Student: How does a small helical binder grip a site where greasy side chains lie among arginines, acids and exposed loop backbone? The target is a glutathione transferase from Alphaproteobacteria.

Its sequence is: MTDAPQPVRLVTCSTAPNPRRVNAFLIEKGVEIPKEEIDLATRAHYDPAHLDKFGTHHLPALELSDGSTLTETMAICRYLEALHPEPNLMGATPLELGRIDQWNRRVEFMIMLPAAYVFRHSHPAMATLEVQEPVMSEWHRRPLAKGLEVVEARLRASPFLAGDRFTMADINAYIALDFMRVTKTRVPEDHTATLAWQASLADRPSLQRYVPPAA

The starting 72-residue minibinder is: EYTPEEKQERALRALELVIDAVIEEAGSKAAAAELDGVSEAELDEMWDGLRQWAREDPDEFSDFLDFYLDMR

Tutor: It has to cover nonpolar surface while giving partners to the polar groups it buries. All structures and binding effects here are computed, not measured. Each candidate changes the best binder so far, the incumbent, and is compared with it.

Student: Would D63S be a gain or a loss for binding?

Tutor: A predicted loss. Asp63, on binder helix 4, forms salt bridges with target Arg181 and Arg209. The serine candidate cannot be placed reliably, but a neutral side chain presumably serves those arginines poorly.

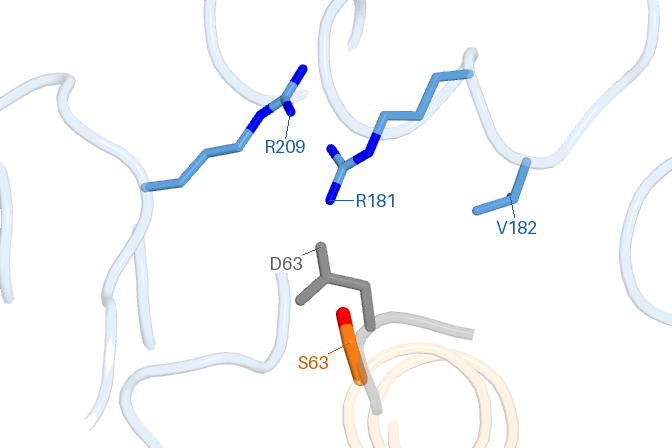
D63S beside target Arg181 and Arg209, with the old side chain gray, the new one orange and target residues blue. Dashes in these pictures mark polar contacts in a single prediction; only those that persist from model to model count as bonds in the text.

Student: Is F67A expected to increase affinity?

Tutor: Yes, a large increase is expected, and this becomes the incumbent. Phe67 on helix 4 lies against target Pro17, Phe179 and Val182; alanine meets Pro17, Phe119 and Phe179. Binder Met71 also gains packing and a backbone hydrogen bond with target Arg120. Removing the ring may let the helix settle more snugly.

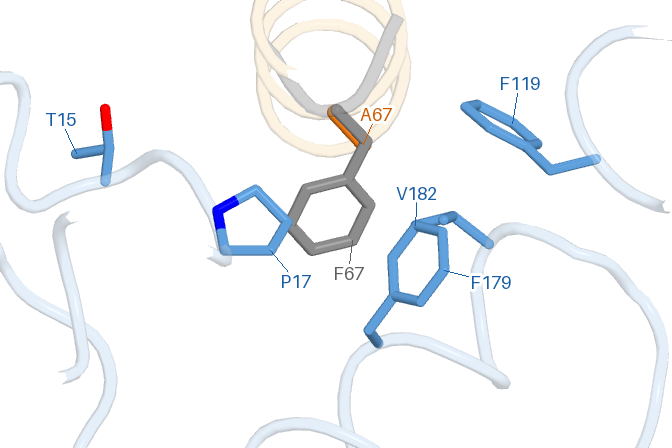
F67A among target Pro17, Phe119, Phe179 and Val182.

Student: In which direction does L69K shift affinity?

Tutor: Downward; predicted affinity drops sharply. Leu69 on helix 4 rests on target Leu40 and Ala41. Lysine yields no trustworthy arrangement, plausibly because it brings a charge onto that nonpolar patch.

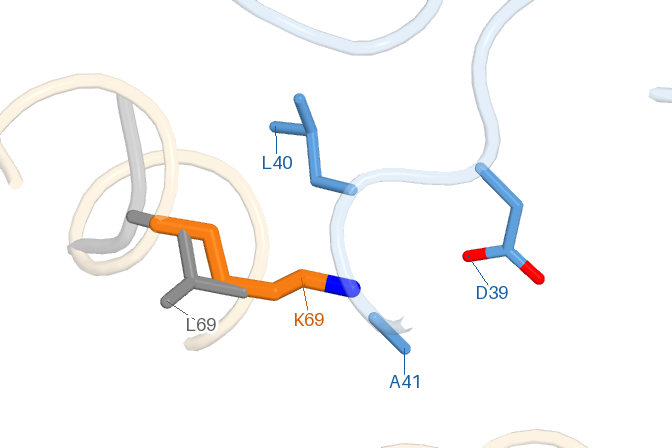
L69K near target Asp39, Leu40 and Ala41.

Student: Would A14K help or hurt binding?

Tutor: It is predicted to hurt. Ala14 on helix 1 only grazes target Ala41, whereas lysine packs there and forms a salt bridge with target Asp39. Elsewhere, packing on target Arg209 grows and binder Glu1 leaves target Val211. These contacts do not explain the loss.

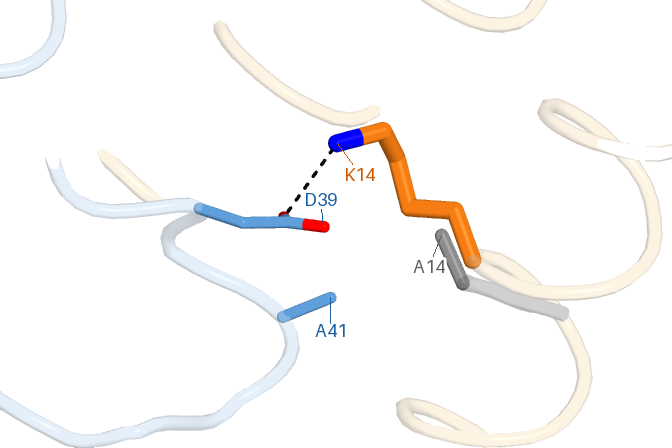
A14K beside target Asp39 and Ala41.

Student: Should we expect F64W to raise affinity?

Tutor: No; a decrease is expected. Either ring on helix 4 touches target Phe119, His123, Ala125, Met126 and Leu129. Despite some new packing elsewhere, binder Trp47 and Met71 lose hydrogen bonds to target Thr128 and Arg120, and binder Leu50 leaves target Leu129. The larger ring may displace its neighbours.

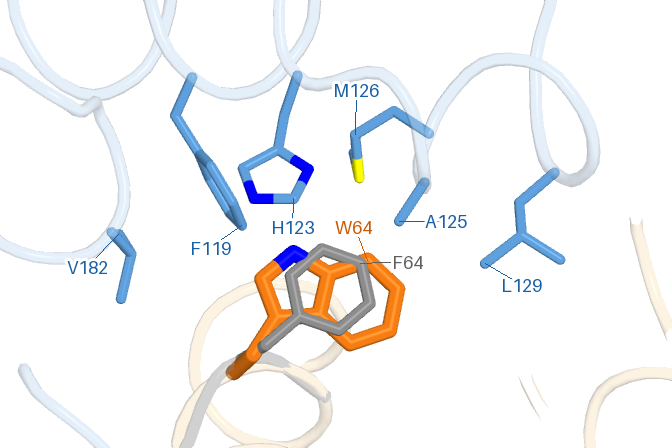
F64W among target Phe119, His123, Ala125, Met126 and Leu129.

Student: Which way does E24K move affinity?

Tutor: Downward, by prediction. Neither side chain at this helix 1 position holds a lasting target contact, so the cause is unclear. Reversing the charge near target Arg43 might be unfavorable.

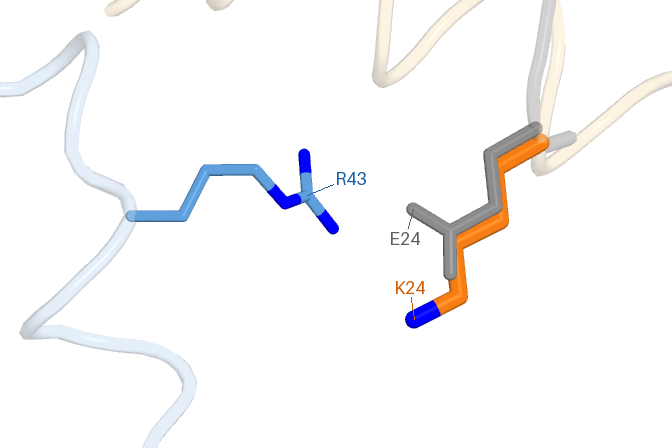
E24K with target Arg43.

Student: Is D70P a gain or a loss?

Tutor: A large predicted loss. Asp70 on helix 4 nestles against target Ala16, Pro17 and Asn18, hydrogen bonding to both the backbone and side chain of Asn18. The proline candidate has no dependable bound structure. Proline cannot reproduce those bonds and probably distorts the helix too.

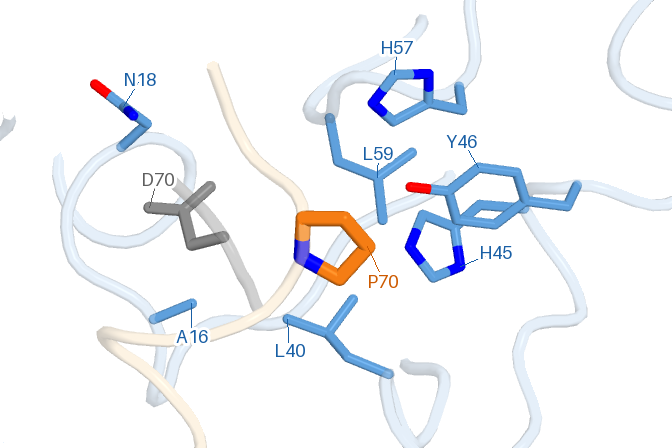
D70P, overlaid on the incumbent's pose, near target Ala16, Asn18 and His57.

Student: Is Y2F expected to strengthen binding?

Tutor: No; little difference is expected, so tyrosine stays. In the binder's opening loop, Tyr2 lies along target Pro212, Pro213 and Ala214 and hydrogen bonds to the Pro213 backbone. Phenylalanine keeps only the packing with Pro213 and Ala214, suggesting that the hydroxyl adds little.

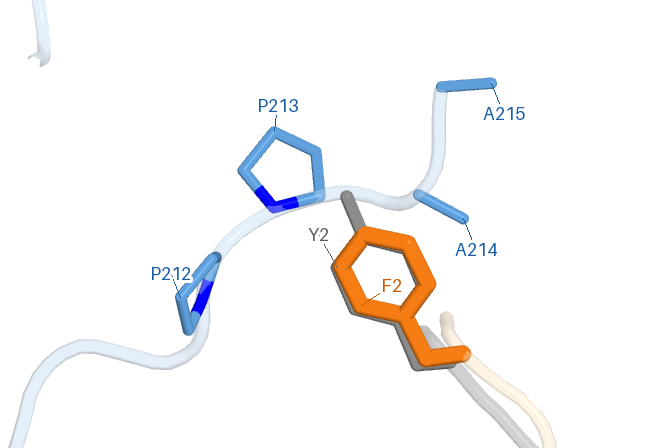
Y2F along target Pro212, Pro213 and Ala214.

Student: In which direction do Y2L, L17I and D66F together shift affinity?

Tutor: Steeply downward in the prediction. The changes affect Tyr2's hold on the target's tail, Leu17's packing from helix 1 onto target Ala41 and Thr42, and Asp66's hydrogen bond to target Thr15. No convincing complex emerges, and this candidate alone cannot apportion blame.

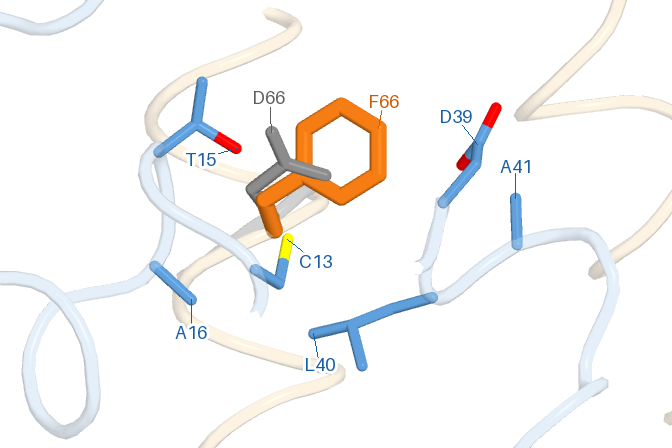
D66F, one of the combined changes, near target Thr15, Ala16 and Ala41.

Student: Would D66F alone be a gain or a loss?

Tutor: A large predicted loss, so it could account for the previous result. Asp66 on helix 4 bonds to target Thr15 and touches Ala16. With phenylalanine, placement is again uncertain; the ring cannot make that hydrogen bond and may crowd the target's loop.

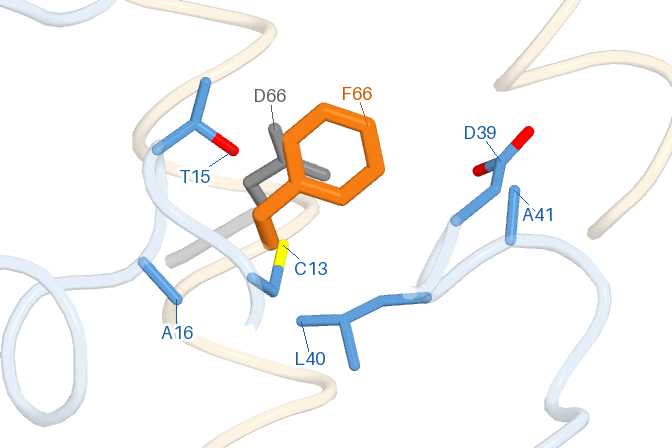
D66F near target Cys13, Thr15, Ala16 and Asp39.

Student: Is Y68L expected to increase affinity?

Tutor: No; a decrease is expected. Like Tyr68 on helix 4, leucine contacts target Phe119, Met126 and Leu129, but it misses Glu130 and the hydrogen bond to Leu129's backbone. Binder Glu25 also loses its salt bridge with target Arg43. Tyrosine's reach and polar tip appear useful.

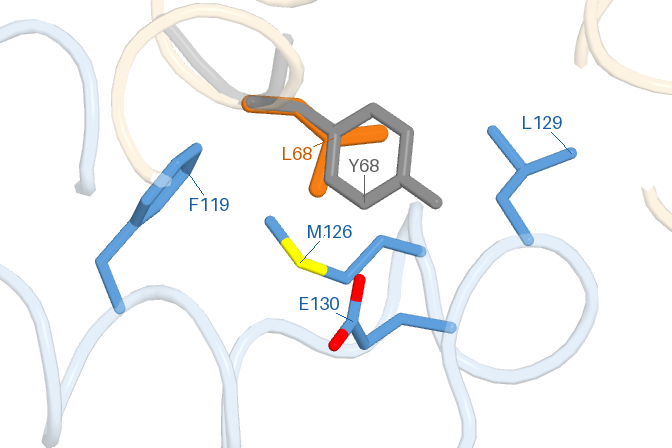
Y68L among target Phe119, Met126, Leu129 and Glu130.

Student: Where does V18Y send affinity?

Tutor: Far downward, as modelled. Val18 on helix 1 just brushes target Ala41 and Leu129. The tyrosine candidate finds no reliable fit, perhaps because that gap cannot hold a ring.

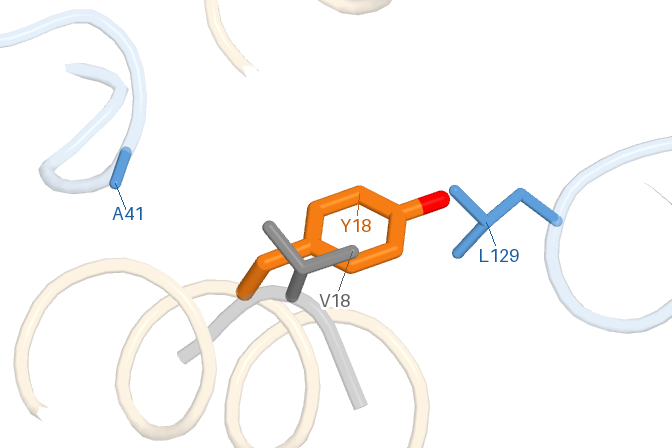
V18Y with target Ala41 and Leu129.

Student: Does binding gain or lose from L69W?

Tutor: It is predicted to lose heavily. Tryptophan keeps leucine's contact with target Leu40 but trades Ala41 for Arg43, His45 and Tyr46. Although other contacts form, binder Ala67 leaves target Pro17 and binder Tyr68 leaves target Phe119. The bulk may lever helix 4 out of position.

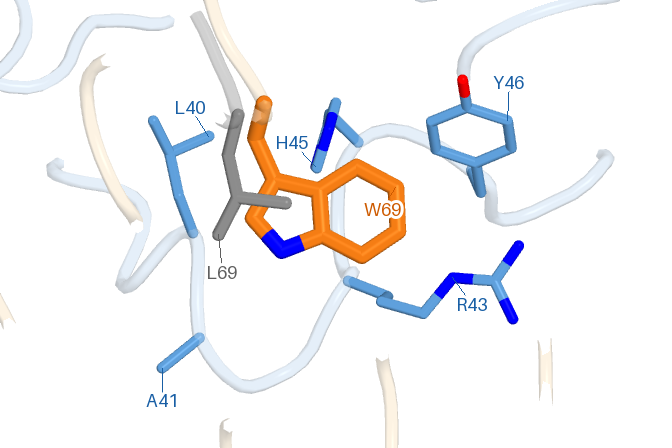
L69W among target Leu40, Ala41, Arg43, His45 and Tyr46.

Student: Should D36A raise affinity?

Tutor: Yes, an increase is expected, and it joins F67A in the incumbent. Asp36 on helix 2 skims target Ala127, Thr128 and Glu130; alanine skims only Ala127. No contact is gained, so the benefit may come from removing an acid near Glu130.

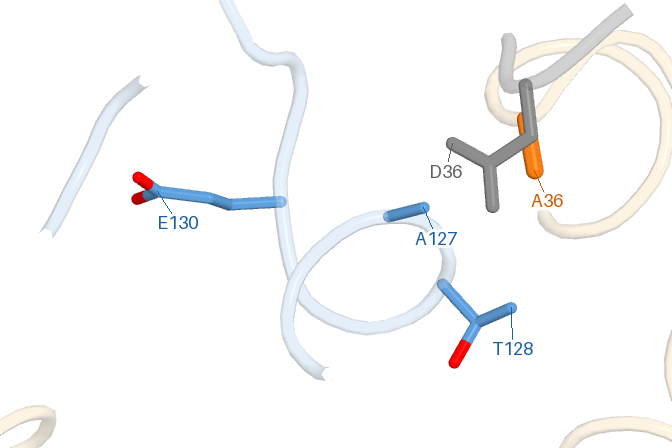
D36A near target Ala127, Thr128 and Glu130.

Student: Which way do Y2W, A14R and A36L together move affinity?

Tutor: Upward; predicted affinity rises, and the incumbent takes all three. Binder Trp2 still packs against target Pro213 and Ala214, but bonds to the backbone of Pro212 instead of Pro213 and Ala215. Where the alanines made glancing contact, binder Arg14 lies against target Ala41 and pairs with Asp39, while binder Leu36 reaches target Glu130 and Val131. Binder Arg72 also gains a salt bridge with Glu130, though binder Trp47 gives up some contact with target Thr128. No single change can be credited.

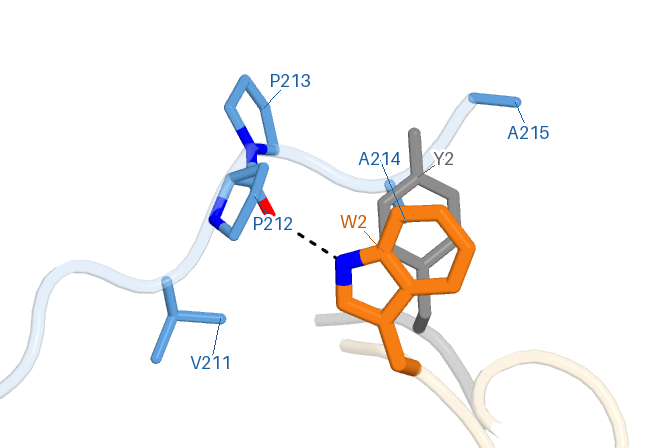
Y2W, one of the combined changes, along target Pro212, Pro213 and Ala214.

Student: Would W2L, M46Y and W47E together be a gain or a loss?

Tutor: A predicted loss. Of Trp2's partners, leucine retains only target Ala214. On binder helix 3, Tyr46 keeps methionine's contact with target Thr128 but not Ala127, and Glu47 lacks tryptophan's bond to the Thr128 backbone. Binder Glu24 also loses a salt bridge with target Arg43. Thinner contact is a plausible cause, but the changes cannot be separated.

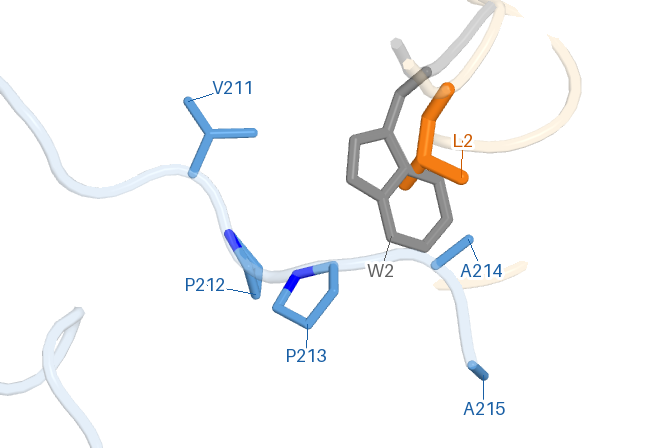
W2L, one of the combined changes, along target Pro212, Pro213 and Ala214.

Student: Which design comes out best overall?

Tutor: The one carrying Y2W, A14R, D36L and F67A relative to the start. It is predicted to bind far better, with a confidently modelled interface.

Its sequence is: EWTPEEKQERALRRLELVIDAVIEEAGSKAAAAELLGVSEAELDEMWDGLRQWAREDPDEFSDFLDAYLDMR

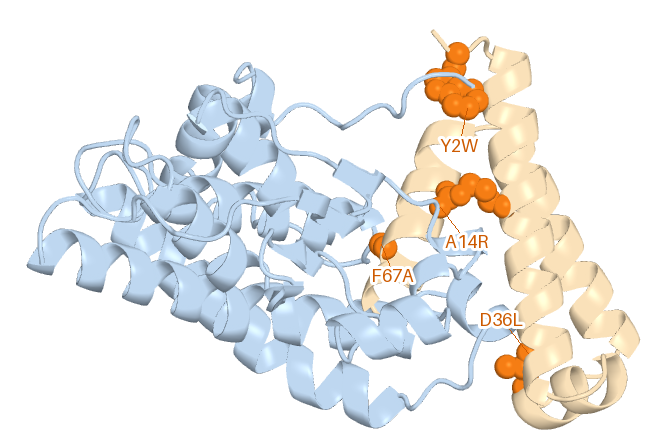
The whole final complex, with the target pale blue, the binder pale orange and side chains that differ from the start as orange spheres.

Student: What does this target want from a binder?

Tutor: The predictions favor a closely fitted helix 4. Its polar anchors are Asp63 for target Arg181 and Arg209, Asp66 for target Thr15, and Asp70 for target Asn18. Between them, size matters: phenylalanine at binder position 64, a small alanine at 67, tyrosine at 68 and leucine at 69.

Around that core, they favor an aromatic residue at binder position 2, glutamate over lysine at 24, and a nonpolar side chain at 36. Binder Arg14 has support only in combination, and lysine alone there fares worse despite reaching the same target acid. The predictions argue against replacing the anchoring aspartates, putting lysine at 69, or adding bulk at 18, 64, 67 or 69.